Engineer: The target is SsrA-binding protein from the Terrabacteria group: MKSNSKKQIVSSNRRARFNYEISESIEAGILLRGSEIKSIRDGKINISEGYVQIRKNGAWLHNVHIAPYQPGGINGQHKPLRVRKLLLNKKEQKKILLAMSKENLTIIPTSVYLKTRLAKVEIALAKGKKNVDKRNTIKKRESDRDINRSLKNRQ

The starting design is a 91-residue minibinder: SPLYEEVTVEAVVPPEEVEEKREIVREIVRELRERYGEGGSFTVEVEATRLPDGRVRFTIRLRKRKDIEDDVLTLEFLREVGEMLLAMLRN

The predicted pose of the binder on its target:
């Protein structure tokens, strides 16, 4: 029995597994402003362009769009693409840095979810997929065309 | 001179929200202690005081030792965590 905490997935980066070979995932907290928390609870977060940068002073989540919370008016608004600090301990950061020292890896968010009304992000070590997978996909599409009607599609 | 830097968060919660907020506080405090509490350089203390009208005042004290330099555990970090805690308590 793994996770006994209820989690409500708010956003997923489904294309991540298509574009990347994912080797390791870590759950992190996110330091958020009040307006950002409210927008995430409304599902208004987009992680598809996100990435994580490990700095001396911690882990930082970039290119994640959290929509402004409109009921909040002008006061307390956040910049939608604000760079946000993640909650990661030193052991977790060292593990990530060690893995990156051995391979050319990118760190991406794969999902954002709510646990006890707290936003969490799953981040993953990701390596770009080789062109071999694209080559196999092309061959299959051409074969399927032949089977369907034995016709040519290229024109 | 003081041995630590401290940020204090205080919020009063109406009776109908007390159990929900207590659970939120418990969970985030557990996460903070798990991620940053090893070695005693960072501590989180929570006090909940029932007021006569049934409301509860949560007081959360975030502390870090001043004699231990840490690029992550800074006063700014404590303030940011405190602001998030306040936002969670107020919805």
């Amino acid at each position: 029995m793994k996770s006994n905490s209820k989690k409500q997935i708010v956003s997923s980066n489904r294309r991540a597994r298509f574009n990347y070979e994912i080797s390791e995932s870590i759950e992190a907290g996110i330091l958020l402003r009040g307006s950002e928390i409210k927008s995430i609870r409304d599902g208004k977060i987009n992680i598809s362009e996100g990435y994580v940068q490990i700095r001396k002073n911690g882990a930082w989540l970039h290119n994640v769009h959290i929509a402004p919370y409109q009921p909040g008016g002008i006061n307390g608004q956040h910049k939608p693409l604000r760079v946000r600090k993640l909650l990661l301990n030193k052991k977790e950061q060292k593990k990530i840095l060690l893995a990156m020292s051995k391979e050319n890896l990118t760190i991406i968010p794969t999902s954002v979810y709510l646990k006890t009304r707290l936003a969490k992000v799953e981040i993953a070590l990701a390596k770009g997929k080789k062109n071999v997978d694209k080559r196999n996909t092309i061959k299959k599409r051409e074969s399927d065309r032949d089977i369907n009607r034995s016709l040519k599609n290229r024109q | 001179s003081p041995l630590y830097e401290e940020v204090t968060v205080e919020a009063v919660v109406p009776p109908e929200e007390v159990e929900e907020k207590r659970e939120i506080v418990r969970e985030i405090v557990r996460e903070l202690r798990e991620r940053y509490g090893e070695g005693g350089s960072f501590t989180v203390e929570v006090e909940a005081t029932r007021l006569p009208d049934g409301r509860v005042r949560f007081t959360i004290r975030l502390r870090k030792r001043k004699d231990i330099e840490d690029d992550v555990l800074t006063l700014e970090f404590l303030r940011e965590v405190g602001e998030m805690l306040l936002a969670m308590l107020r919805n």

How does it sit on the target?

Analyst: The structures and binding effects are all predictions, not measurements, and may be mistaken. The binder lies against the target with two helices. On helix 1, E20, E31 and R35 form salt bridges with target R117, K120 and E92, respectively, while R35 and Y36 hydrogen-bond to the target backbone. On helix 2, F77, V81 and M84 gather around target L31, and M88 rests against target I37 and L118. Binder loop residues 70 to 72 meet target K56, N57 and K90.

Engineer: What happens with V72H in that loop and M84L in helix 2?

Analyst: Predicted affinity falls. H72 adds hydrogen bonds to target K56 and K85, but L84 only grazes target L31, where methionine packed. Other contacts go too, including binder E80's salt bridge to target K85. Either substitution could be responsible, and neither is kept.

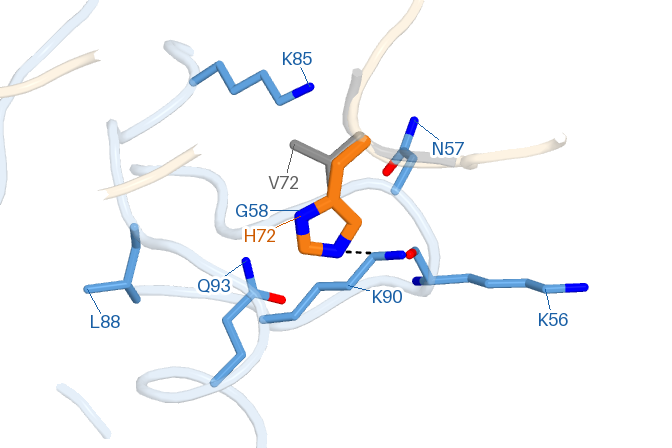
V72H, with the old side chain gray, the new one orange, and target residues including K56, N57 and K85 blue. Throughout, dashed lines are the polar contacts of just the one model drawn; a bond that most other predictions lack is treated as absent in the text.

Engineer: What about R35E in helix 1?

Analyst: It is a far poorer predicted binder. Arginine pairs with target E92 and hydrogen-bonds to the backbone of target E27 and L87. Glutamate cannot donate those bonds and is probably repelled by the nearby acids. The variant has no reliable modelled placement.

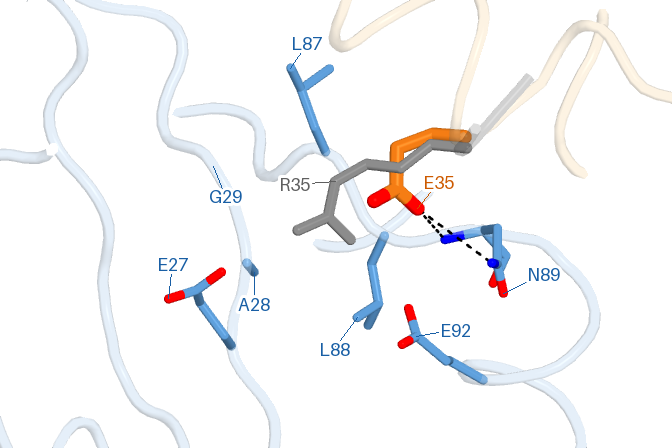
R35E beside target E27, L87 and E92.

Engineer: And E31D with E34R, on the same helix?

Analyst: Predicted affinity rises, and this variant becomes the parent sequence. The shorter D31 keeps the salt bridge to target K120, though it lies near the like-charged target E27. Position 34 only brushes target N89 before and after. Binder R35 gains packing on target A28 but comes close to target K120's positive charge. These mixed changes don't clearly explain the gain or single out either substitution.

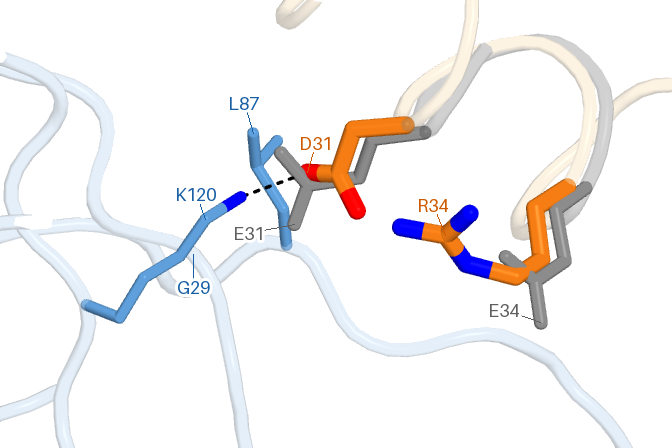
E31D and E34R with target G29, L87 and K120.

Engineer: What does K64R do in strand 3?

Analyst: Predicted affinity is about the same. Both side chains are positive, and neither makes lasting contact with the target. The parent sequence keeps lysine.

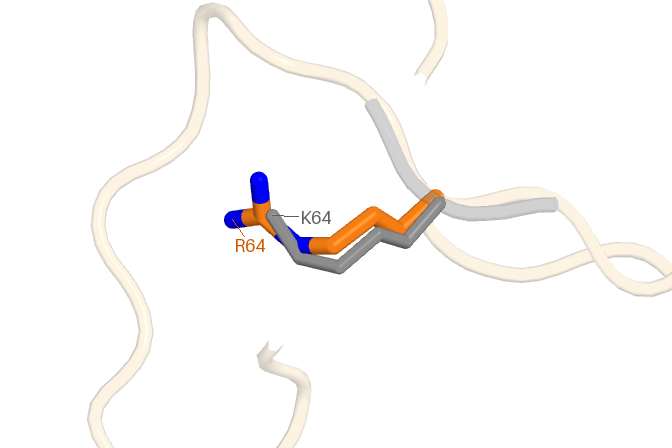
K64R, with no target residue near enough to draw.

Engineer: How about I28V in helix 1 with D71E in the loop?

Analyst: The variant roughly matches the parent sequence in silico. The smaller V28 still reaches target L118, and the longer E71 still lies against target K56. Both preserve chemistry and contacts, and neither is carried forward.

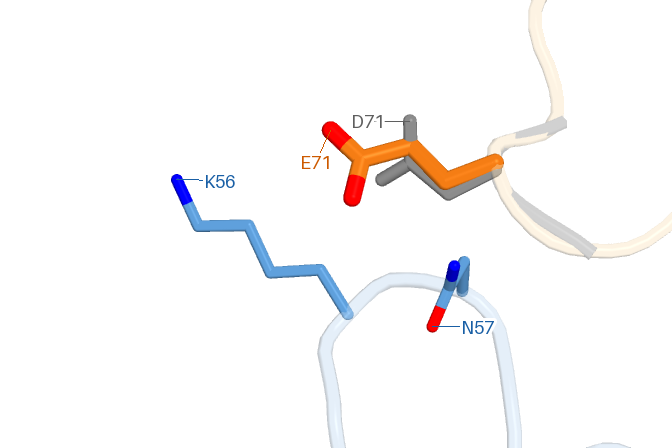
D71E beside target K56 and N57.

Engineer: And E20N, early in helix 1?

Analyst: Predicted affinity hardly moves. Asparagine gives up the salt bridge to target R117, while binder E23 gains packing on target T116. The bridge may be worth little, or the new contact may offset its loss. E20 stays.

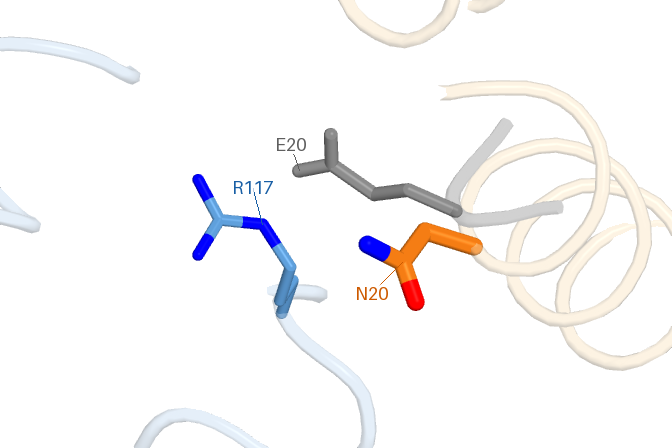
E20N with target R117.

Engineer: What comes of Y36M in helix 1 plus E80W in helix 2?

Analyst: Predicted affinity falls sharply, and the binder cannot be placed with confidence. In the parent sequence, Y36 packs against target L87 and L88 and hydrogen-bonds to the latter's backbone, while E80 pairs with target K85. Methionine lacks the ring and hydroxyl, and tryptophan trades charge for bulk. The damage could come from either or both.

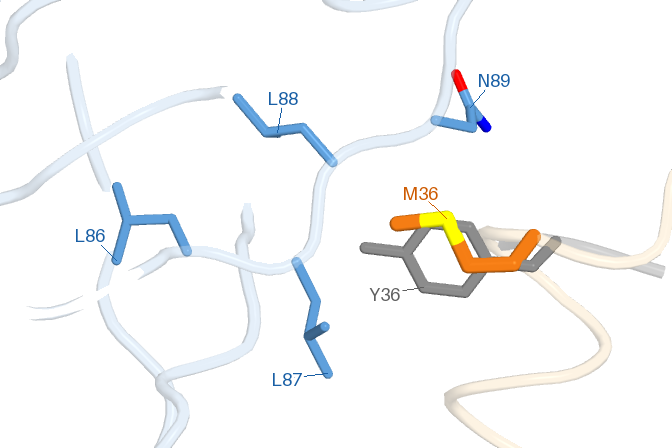
Y36M beside target L87, L88 and N89.

Engineer: How does R35E fare now that D31 and R34 are present?

Analyst: It again underperforms badly in silico, with no dependable docked arrangement. Here R35 bridges to both target E27 and E92, so reversing its charge likely turns attraction into repulsion. The neighbouring binder R34 apparently cannot stand in.

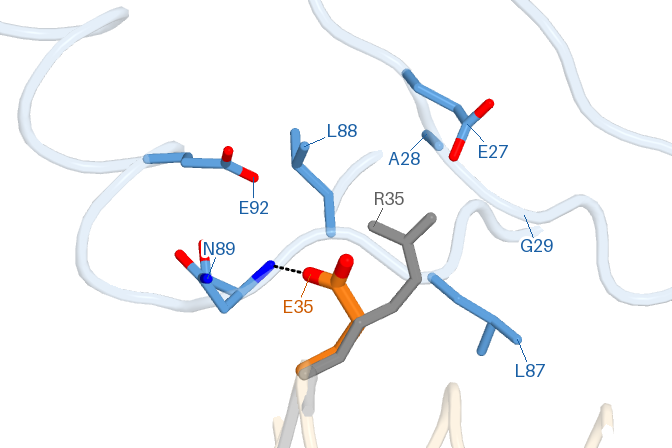
R35E among target E27, A28, L87 and E92.

Engineer: What about M88W, late in helix 2?

Analyst: Predicted affinity decreases greatly. Tryptophan keeps methionine's contacts with target I37 and L118 and adds target R41 and R117, so the contacts alone don't explain the result. Its broad double ring may fit this site awkwardly.

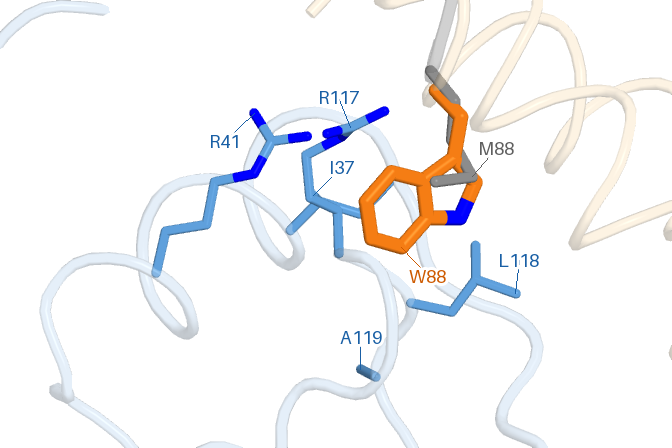
M88W amid target I37, R41, R117 and L118.

Engineer: And D31E together with R35F?

Analyst: The pair is expected to reduce affinity substantially. E31 retains the bridge to target K120 and touches target L118. F35 lies against target L87, L88 and N89, but arginine's salt bridges and backbone hydrogen bonds are gone. That polar loss is the likelier cause, though this variant doesn't isolate it.

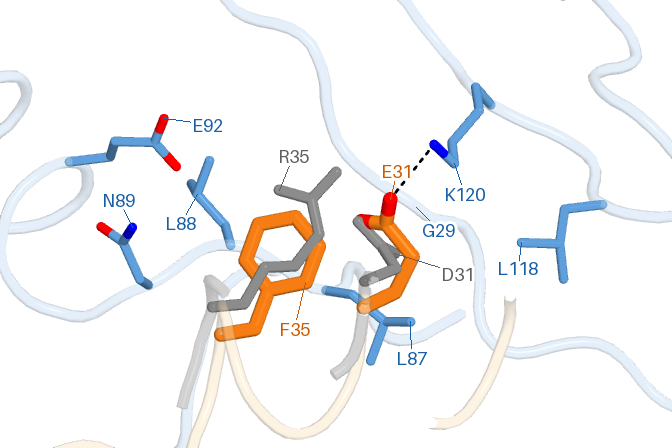
R35F and D31E with target L87, E92, L118 and K120.

Engineer: What do F77W and E80P do in helix 2?

Analyst: Predicted affinity is essentially unchanged. Phenylalanine touched target L31, K85 and L87, whereas tryptophan keeps only L87. Proline drops the salt bridge to target K85, and binder N91 loses its hold on target K38. Proline also tends to strain helices, so the contacts leave this tolerance unexplained. The parent sequence stays as it is.

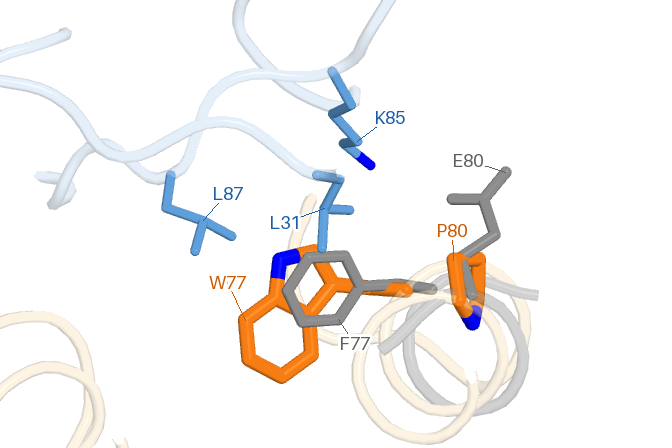
F77W and E80P near target L31, K85 and L87.

Engineer: How does R35S compare?

Analyst: It is a much poorer predicted binder. Serine only skims target residues 87 to 90 and makes none of arginine's polar links. Binder Y36 also loses its hydrogen bond to target L88, and binder I24 its packing on target R117. Removing arginine thus seems costly even without a charge reversal.

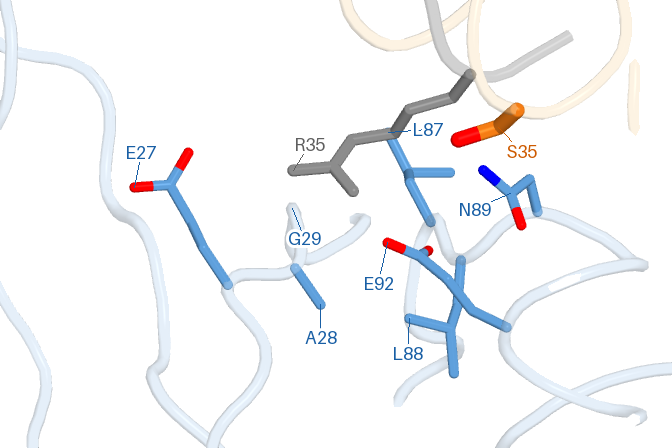
R35S with target E27, L87, L88 and E92.

Engineer: And R35M with the loop substitution D70E?

Analyst: Predicted affinity falls steeply, and no trustworthy bound structure emerges. Methionine is long but offers neither arginine's charge nor its hydrogen bonds. E70 keeps the charge with which D70 paired with target K90, so position 35 is the stronger suspect, although D70E may contribute.

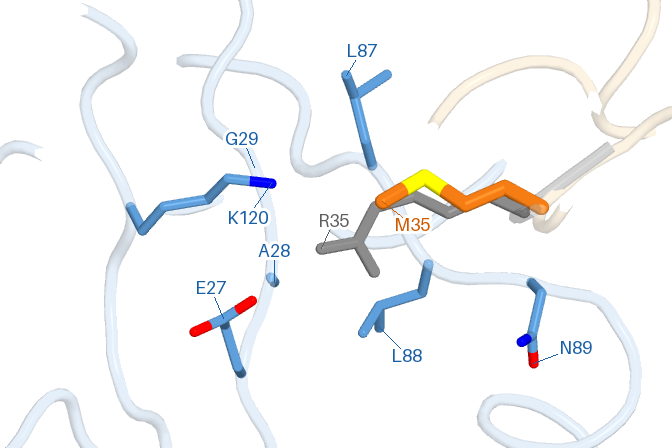
R35M near target E27, A28, L87 and K120.

Engineer: What happens with V81K in helix 2?

Analyst: It underperforms by a wide margin in silico, and its position on the target is uncertain. Valine sits against the hydrophobic target L31. A long, charged lysine probably cannot occupy that spot without crowding it or shedding water at a cost.

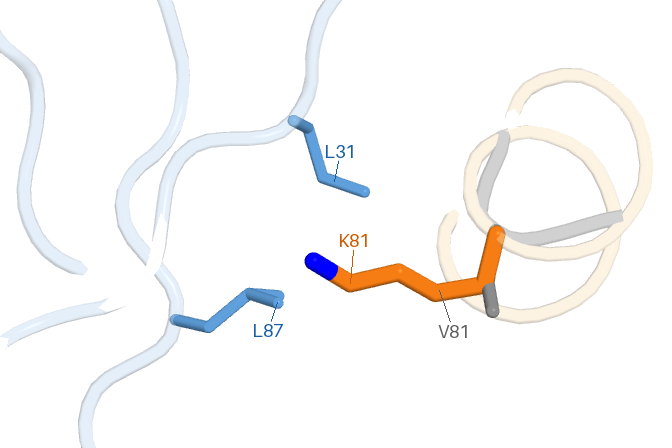
V81K laid onto the parent sequence's pose, with target L31 and L87.

Engineer: What about E20Y in helix 1 and A87Q in helix 2?

Analyst: Predicted affinity decreases. Tyrosine replaces the salt bridge to target R117 with a hydrogen bond and packing, and glutamine presses against target G34, which alanine scarcely reached. Since E20N loses the same bridge with little effect, added bulk at one or both positions is a plausible cause.

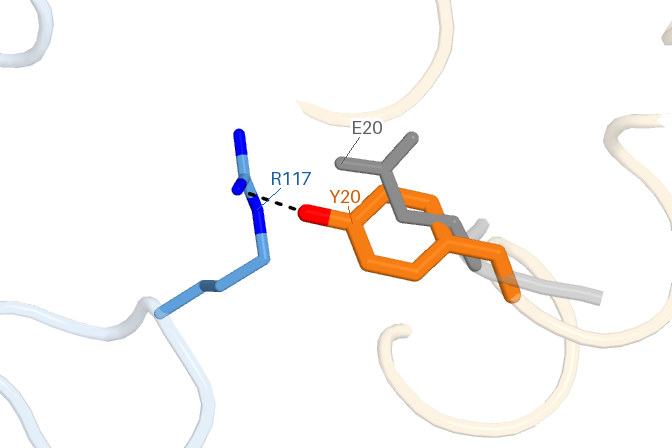
E20Y beside target R117.

Engineer: And M88Y in helix 2?

Analyst: Predicted affinity increases, and the substitution is kept. Tyrosine preserves the packing on target I37 and L118 and adds a hydrogen bond to the backbone of target A119. Binder A87 gains contact with target R33, while binder E27 and F77 let go of target T116 and L31, respectively. The contrast with tryptophan suggests that the site suits a narrower ring tipped with a hydroxyl.

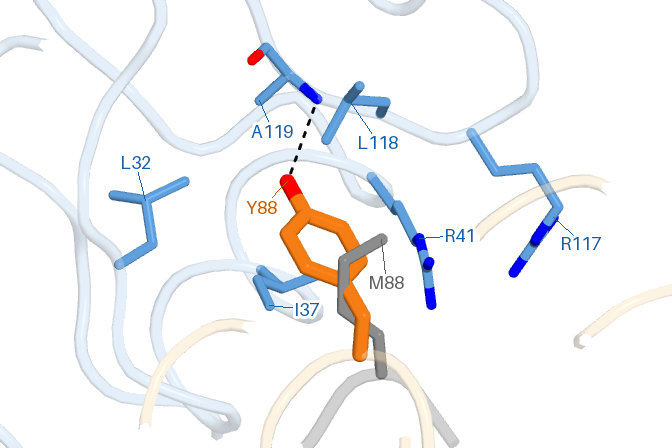
M88Y with target I37, L118 and A119.

Engineer: Which design comes out best overall?

Analyst: The one carrying E31D, E34R and M88Y. It is a far better predicted binder than the start, with a confidently modelled interface in which binder R34 now pairs with target E27. Its sequence is: SPLYEEVTVEAVVPPEEVEEKREIVREIVRDLRRRYGEGGSFTVEVEATRLPDGRVRFTIRLRKRKDIEDDVLTLEFLREVGEMLLAYLRN

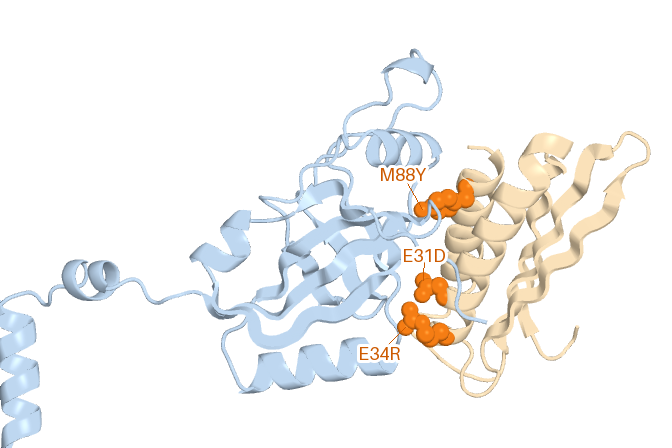
The final complex, with the target pale blue, the binder pale orange, and the side chains changed by E31D, E34R and M88Y as orange spheres.

Engineer: So what does this target want from a binder?

Analyst: Above all, the predictions favor arginine at binder position 35, linking target E27 and E92 with the nearby backbone. They favor tyrosine at 88, which combines packing with a bond to target A119, and a small hydrophobic residue such as valine at 81 against target L31. Binder D31 and R34 are supported as a pair. Binder Y36 is probably worth keeping, though it only changes alongside E80W.

Binder positions 28, 64 and 71 tolerate conservative substitutions, and the salt bridges from 20 and 80 appear dispensable in some variants. The predictions argue against replacing R35, putting lysine at 81 or putting tryptophan at 88, where touching more of the target comes with much lower predicted affinity.